Biochemist: The target is a bacterial biotin synthesis protein, or possibly one domain of it: MQAAADKKLTNIEIQQGLAESLPFADQSFDIVISRYSAHHWHDVGKALREVKRVLRPGGKVIFMDVVSPGHPVLDIYLQTVEVLRDTSHVRNYSPGEWLSLFTEGGLVINEVTSDRLYLEFSSWVARMRTPAHFATAIREFQKLASDGVINHYAIQADGSFTSDIMMIVAVRD

The starting binder is a nanobody of 115 residues: QLQLVESGGGLVQAGGSMRLSCAASRNISIFEVGWHRQAPGKQRELVAKILLEATKYADSVKGRFTISRDNTKNTVYLQMNSLKVEDTAVYYCAAYDYFTDKQYWGQGTQVTVSS

A model of the two together, with the target as the first chain:
Amino acid sequence: MQAAADKKLTNIEIQQGLAESLPFADQSFDIVISRYSAHHWHDVGKALREVKRVLRPGGKVIFMDVVSPGHPVLDIYLQTVEVLRDTSHVRNYSPGEWLSLFTEGGLVINEVTSDRLYLEFSSWVARMRTPAHFATAIREFQKLASDGVINHYAIQADGSFTSDIMMIVAVRD
Amino acid sequence: QLQLVESGGGLVQAGGSMRLSCAASRNISIFEVGWHRQAPGKQRELVAKILLEATKYADSVKGRFTISRDNTKNTVYLQMNSLKVEDTAVYYCAAYDYFTDKQYWGQGTQVTVSS
């Protein structure tokens, strides 16, 4: 066993922008971790093929992101506030879409977990340095939301809300 | 929340072996679980960690210690062989949940290696 065993656990949420072209050799890692970044990927199919490429056979990816509930009204709320908060946002895919994308990417799904994530509005926009005009737009958009949207996202008076998150554990054969 | 309870510590002669257990109150199969130790007057240091099937060891214990897990028992083990006096420390179990970004610690178990 070579020193790569030590590198296996320091591997590494590879951020962004170039998920579609990772700067690593084939079969370099036993584990790849992606945390809350895939909604910025421009080509998710290519990015998942890159994840497979850098994994050794039997290697695993642990994937986490904010996901769309899928229903059109709930989907549009999420995409709208996310892009206003951070204009590098591309898309929150639904759980079903992610399962299909993983399968098409040649990754075998072992586990899927769902949870809710509370987002405190002031810190949420501050972390991305959201321009004040965009933060105001989010608040105005939230005030016009239907009861179904308000209830699903638990939108609070201060704009804080709760989104859906998903984790996938998948294997390269 | 998650509770971690270490067991298996005690007194052992140099050259001996000991197995520590870290029992979790719920499923930790997808958590990164590790053993850390703190000798008197020293900083806490990583000994070994495991995520899924992948393991990593501190250089000082490589070849002597083995971390493993039994997900049916929500338990992670540290098998310690060829123990040295310098392995004397309080050993802590730690578990990290990448999904919720939460870190959990046990209360620790004393390991004393006598010469």

Where does it sit?

Structural biologist: Mostly against the target's strands. Numbering sequentially along each chain, rather than by an antibody scheme, the target offers a hydrophobic surface of I31, I33, I62, M64, I165 and M167, with charged residues such as R35, K60 and D115 alongside. The binder covers it with I30 from CDR1, L51, L52 and A54 from CDR2, and Y98 and F99 from CDR3. All structures here are models, and all binding outcomes are predicted from them rather than measured.

Biochemist: True or false: with A54M/K56Y, the nanobody binds less well than the starting design.

Structural biologist: True, it is predicted to bind far less well. In CDR2, A54 rests against target L9 and I31, and K56 against target D6. The mutant cannot be placed reliably, so there are no new contacts to read. Methionine may crowd a small space, or removing lysine may cost an attraction to the aspartate, but the two effects cannot be separated.

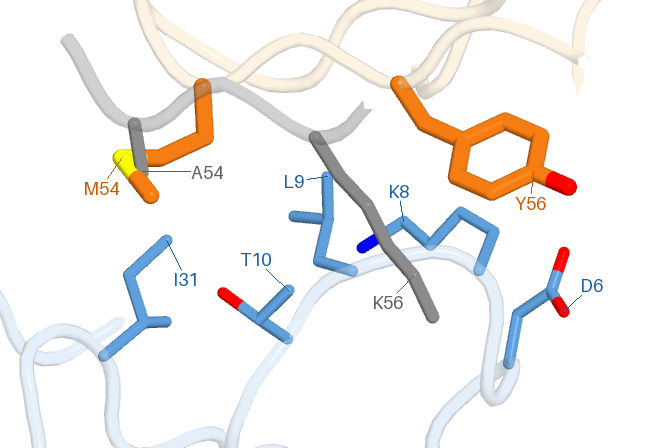
A54M/K56Y near target D6, L9 and I31, with old side chains in gray, new ones in orange and target residues in blue. Dashes in these pictures mark polar contacts in a single prediction; the discussion ignores those that don't recur across predictions.

Biochemist: What is the expected outcome of Y98F, relative to the start?

Structural biologist: Binding is likely impaired. Y98 in CDR3 lies against target I33, R35 and M64 and makes a backbone hydrogen bond to R35. Phenylalanine removes only the hydroxyl, yet leaves the binder without a dependable pose. That suggests the ring's polar group matters here.

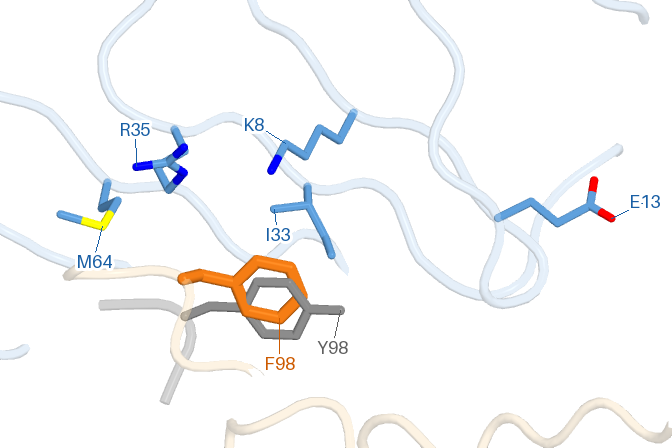
Y98F beside target I33, R35 and M64.

Biochemist: Could F99L boost affinity for the target?

Structural biologist: No, it is predicted to reduce binding. F99 in CDR3 spreads across target M64, T113 to D115 and I165 to M167, and forms a backbone hydrogen bond to target Y36. Leucine is also hydrophobic, but its branched shape may suit this surface less well than a flat ring. The mutant's placement is too uncertain to check that.

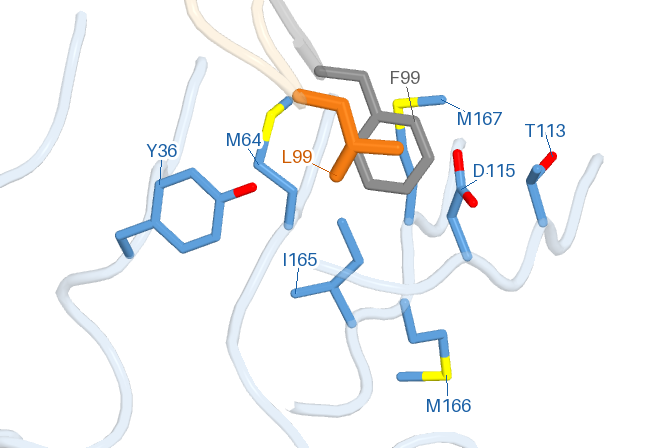
F99L among target Y36, M64, I165 and M167.

Biochemist: After K56P/F99Y, does binding go down?

Structural biologist: Yes, predicted binding falls sharply, and no convincing complex emerges. Proline removes the lysine that meets target D6 and restricts the CDR2 backbone. Tyrosine brings a hydroxyl into the largely hydrophobic surroundings of F99. Either could be costly. The starting sequence remains the working design.

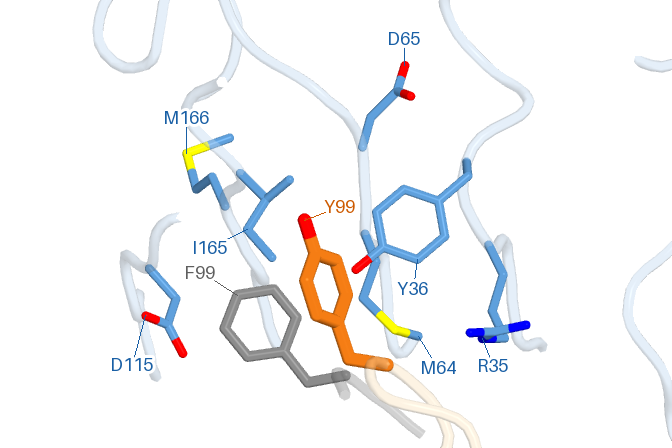
F99Y laid onto the earlier design's pose, near target Y36, M64, D115 and I165.

Biochemist: T100R: good idea or bad idea for binding?

Structural biologist: Good idea, as predicted affinity rises. T100 in CDR3 has no consistent partner on the target, whereas arginine forms a salt bridge with target D115. Its long, positively charged side chain can reach a carboxylate beside the hydrophobic surface, which plausibly explains the gain. T100R goes into the working design.

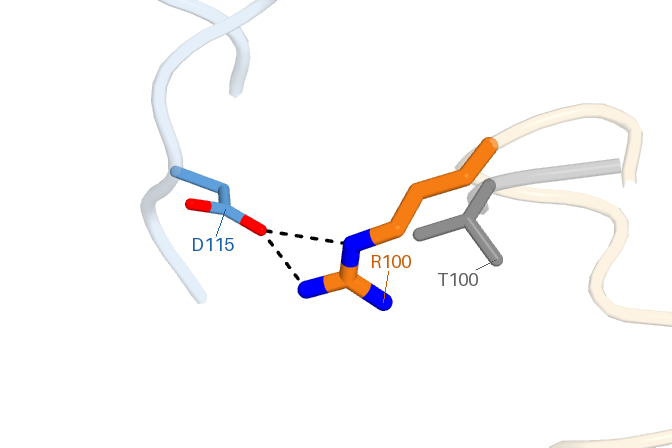
T100R and target D115.

Biochemist: True or false: with A54P/R100Y, the binder falls short of that working design.

Structural biologist: True, by a wide margin in the prediction. Tyrosine cannot replace the arginine's salt bridge to target D115. A54 only grazes target I31 in the working design, but proline there could distort CDR2. With two mutations and no trustworthy pose, neither can be assigned the loss.

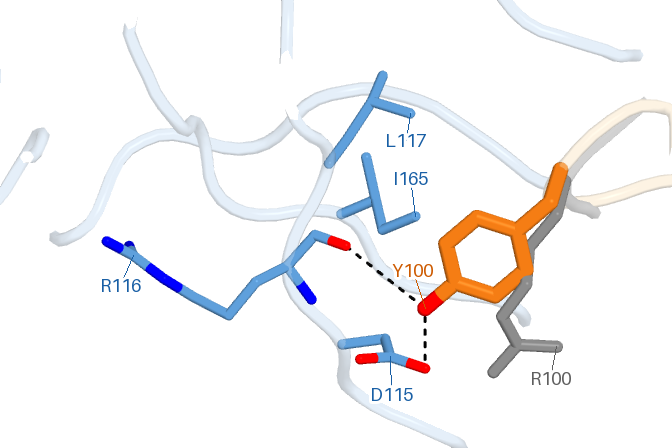
R100Y near target D115, R116 and L117.

Biochemist: What should we expect from L52H/F99I?

Structural biologist: Binding is likely to be severely impaired. L52 in CDR2 nestles against target I31, K60 and I62, a mostly nonpolar contact that may not suit the more polar histidine. Isoleucine replaces the F99 ring with a side chain that branches close to the backbone. Both loops could be disturbed, though the model settles on no clear arrangement to show it.

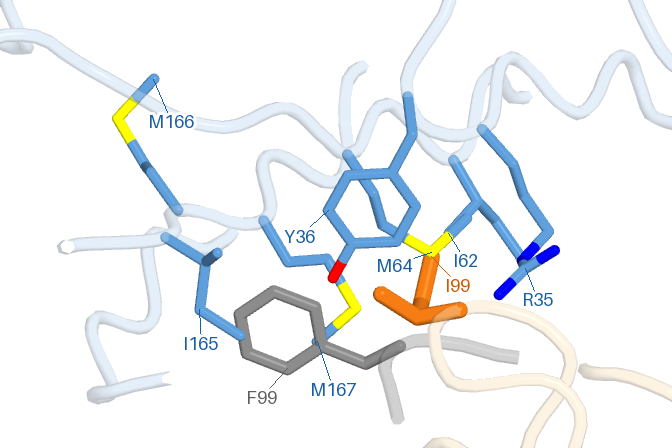
F99I laid onto the earlier design's pose, among target Y36, M64, I165 and M167.

Biochemist: Could F99W/D101S strengthen binding?

Structural biologist: No, it is expected to stay level. Tryptophan keeps the phenylalanine's contacts, touches target S114 and adds a hydrogen bond to target Y36. Further along CDR3, D101 only brushes target R35, while serine hydrogen-bonds to it. These added contacts bring no clear net gain, so the working design still carries T100R alone.

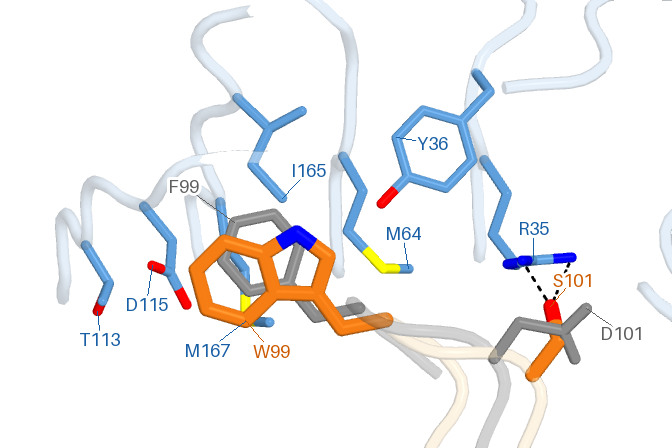
F99W/D101S with target R35, Y36, M64 and I165.

Biochemist: Does binding go down after T55L?

Structural biologist: Yes, in the prediction it does. T55 in CDR2 makes no lasting contact with the target, and leucine only just reaches target L9. The contacts do not explain the loss. Threonine may simply support the binder's local structure better.

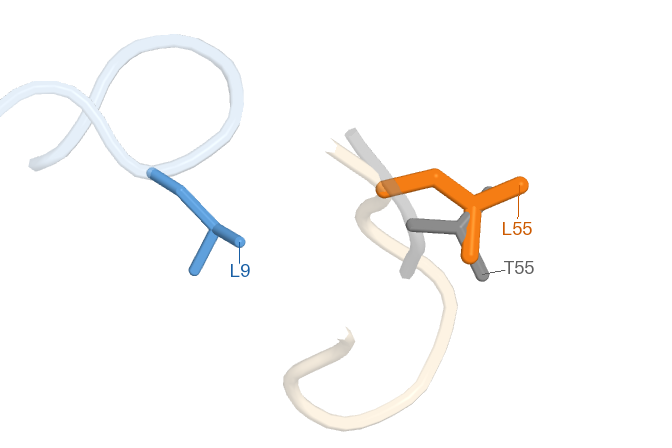
T55L near target L9.

Biochemist: And F99L with R100 now present: good idea or bad?

Structural biologist: Bad idea, since predicted binding drops. This time the complex is readable. Leucine keeps the backbone hydrogen bond to target Y36 and still meets target M64 and I165, but loses T113, D115, M166 and M167. It appears to be a poor substitute for the ring in both backgrounds.

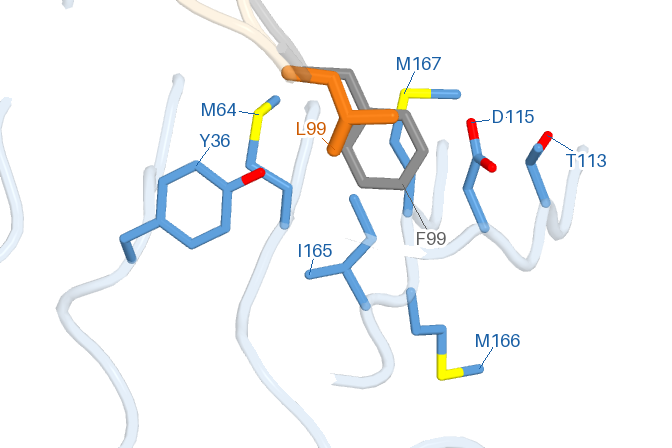
F99L with target Y36, M64, T113, D115 and I165.

Biochemist: True or false: Y98F weakens binding when added to the working design.

Structural biologist: True, it is predicted to bind less well. Phenylalanine retains target I33 and M64 and the backbone hydrogen bond to R35, but its packing against R35 disappears. The binder also shifts, and its F99 loses touch with target D115. I infer that the hydroxyl helps position CDR3.

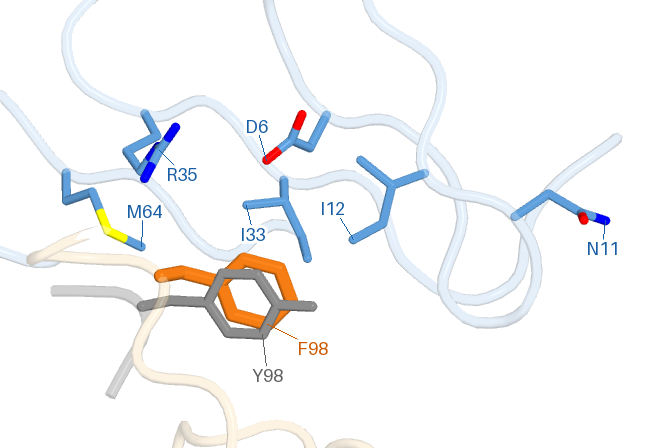
Y98F near target N11, I33, R35 and M64.

Biochemist: What is the expected outcome of Y98W?

Structural biologist: Likely comparable to the working design. Tryptophan preserves the tyrosine's contacts, including packing against target R35, and also reaches target E13. Unlike phenylalanine, both residues combine an aromatic ring with a hydrogen bond donor, which may be why both are tolerated. Y98 stays.

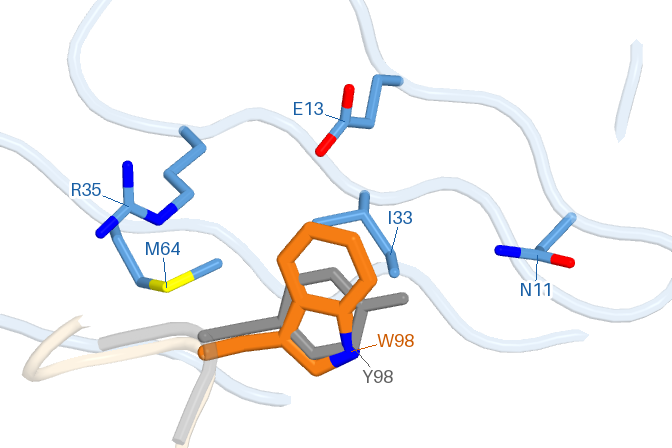
Y98W beside target E13, I33, R35 and M64.

Biochemist: Could K56W/F99A boost affinity?

Structural biologist: Yes, it is predicted to. K56, which now leans on target L9, becomes a tryptophan with no stable target contact. Alanine gives up all the packing of F99 but keeps the backbone hydrogen bond to target Y36. Meanwhile, binder R100 gains a hydrogen bond to the backbone of target R116. Perhaps the small residue lets CDR3 settle so that the arginine engages more fully, although neither mutation is seen alone. Both join T100R in the working design.

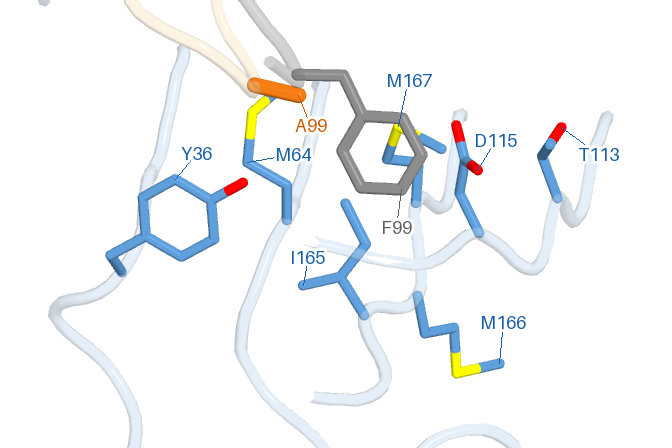
F99A among target Y36, M64, D115, I165 and M167.

Biochemist: After A54V/A99L, does binding go down?

Structural biologist: Yes, it is expected to. Valine turns a glancing contact with target I31 into packing against target D30 and I31. Leucine keeps the backbone bond to target Y36 and adds target M64, I165 and M167. More contact thus accompanies a poorer prediction, which the contacts alone do not explain. It agrees with the earlier leucine designs, though valine may contribute too.

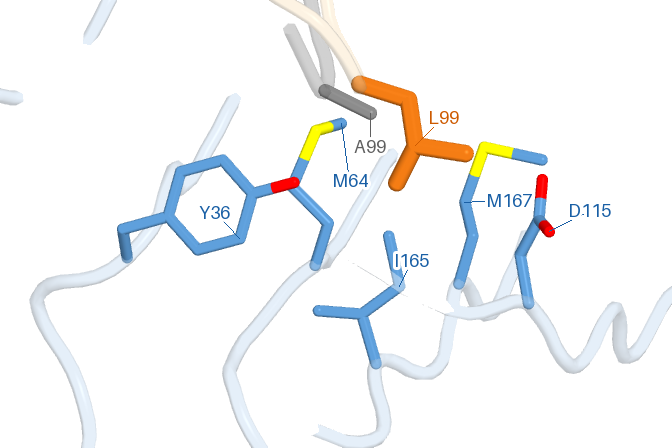
A99L near target Y36, M64, I165 and M167.

Biochemist: S29L/R100T: good idea or bad idea?

Structural biologist: Bad idea, with a large drop in predicted binding. S29 in CDR1 hydrogen-bonds to target E111, whereas leucine can only rest against it. Threonine at binder position 100 loses both the salt bridge to target D115 and the bond to the R116 backbone, and merely skims target R35. The earlier gain from T100R suggests that losing arginine matters, while the serine's share is unknown.

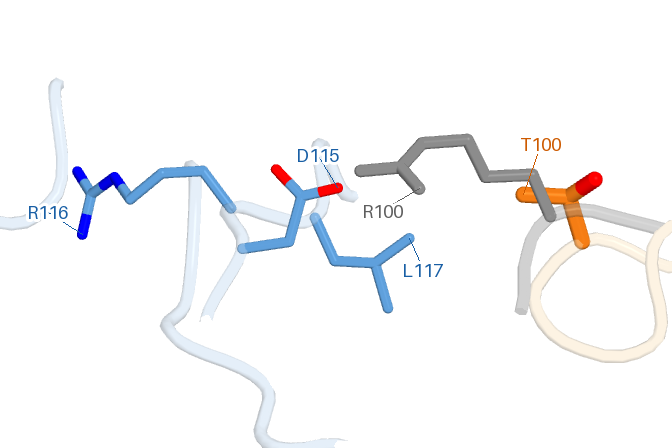
R100T beside target D115, R116 and L117.

Biochemist: True or false: with W56E/Y96F, the binder no longer binds as well as the working design.

Structural biologist: False, it is predicted to bind better. Neither position 56 in CDR2 nor 96 in CDR3 holds a steady contact with the target, before or after, so direct contacts offer no explanation. Glutamate may suit an exposed position better than tryptophan, or phenylalanine may alter how CDR3 is supported. Both mutations are kept.

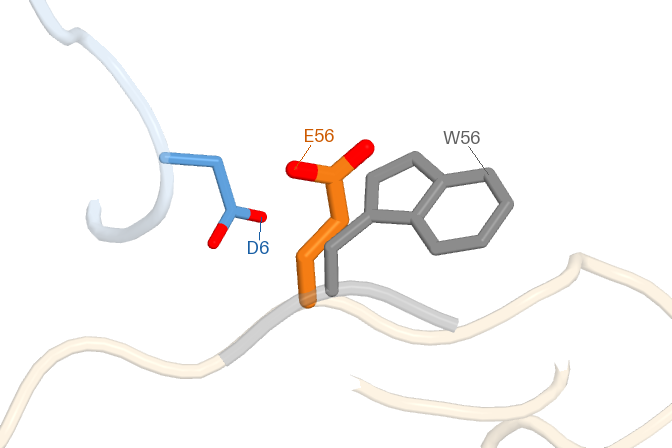
W56E near target D6.

Biochemist: Which design is best overall?

Structural biologist: The one carrying K56E/Y96F/F99A/T100R relative to the start: QLQLVESGGGLVQAGGSMRLSCAASRNISIFEVGWHRQAPGKQRELVAKILLEATEYADSVKGRFTISRDNTKNTVYLQMNSLKVEDTAVYYCAAFDYARDKQYWGQGTQVTVSS

It is predicted to bind far better than the starting nanobody, with moderate confidence in its modeled interface.

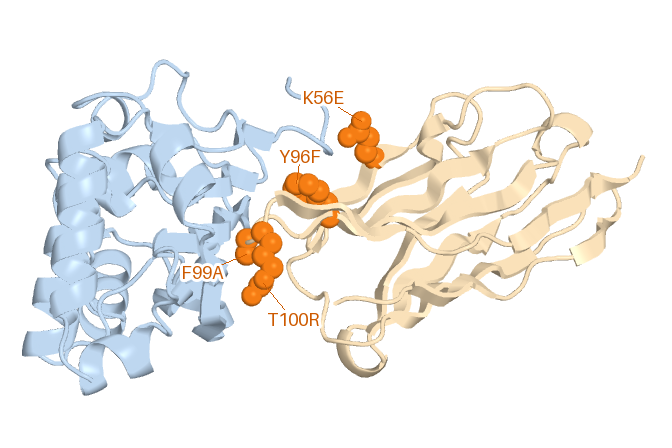
The whole final complex, with the target in pale blue, the binder in pale orange and side chains that differ from the start as orange spheres.

Biochemist: So what does this target want from a binder?

Structural biologist: The predictions favor hydrophobic packing flanked by matched polar groups. Binder I30 covers target M167, while L51 and L52 together cover target I31, K60 and I62. Around them, binder S29 hydrogen-bonds to target E111, and binder E32 and E53 form salt bridges with target K8 and K60, respectively. None of those positions is mutated alone, so their roles rest mainly on the model.

The clearest evidence is in CDR3. At position 100, the predictions favor arginine, paired with target D115. At 98, they favor an aromatic ring with a polar group, either tyrosine or tryptophan, over target I33, R35 and M64. In the final complex, that tyrosine also hydrogen-bonds to target K8. Position 99 keeps its backbone bond to target Y36 across very different side chains, and alanine serves in the best design, so a large contact surface there seems dispensable.

They argue against phenylalanine at binder position 98, leucine at 55 or 99, and giving up R100. Prolines in CDR2, histidine at 52 and larger residues at 54 also look unfavorable, though each appears only alongside another mutation.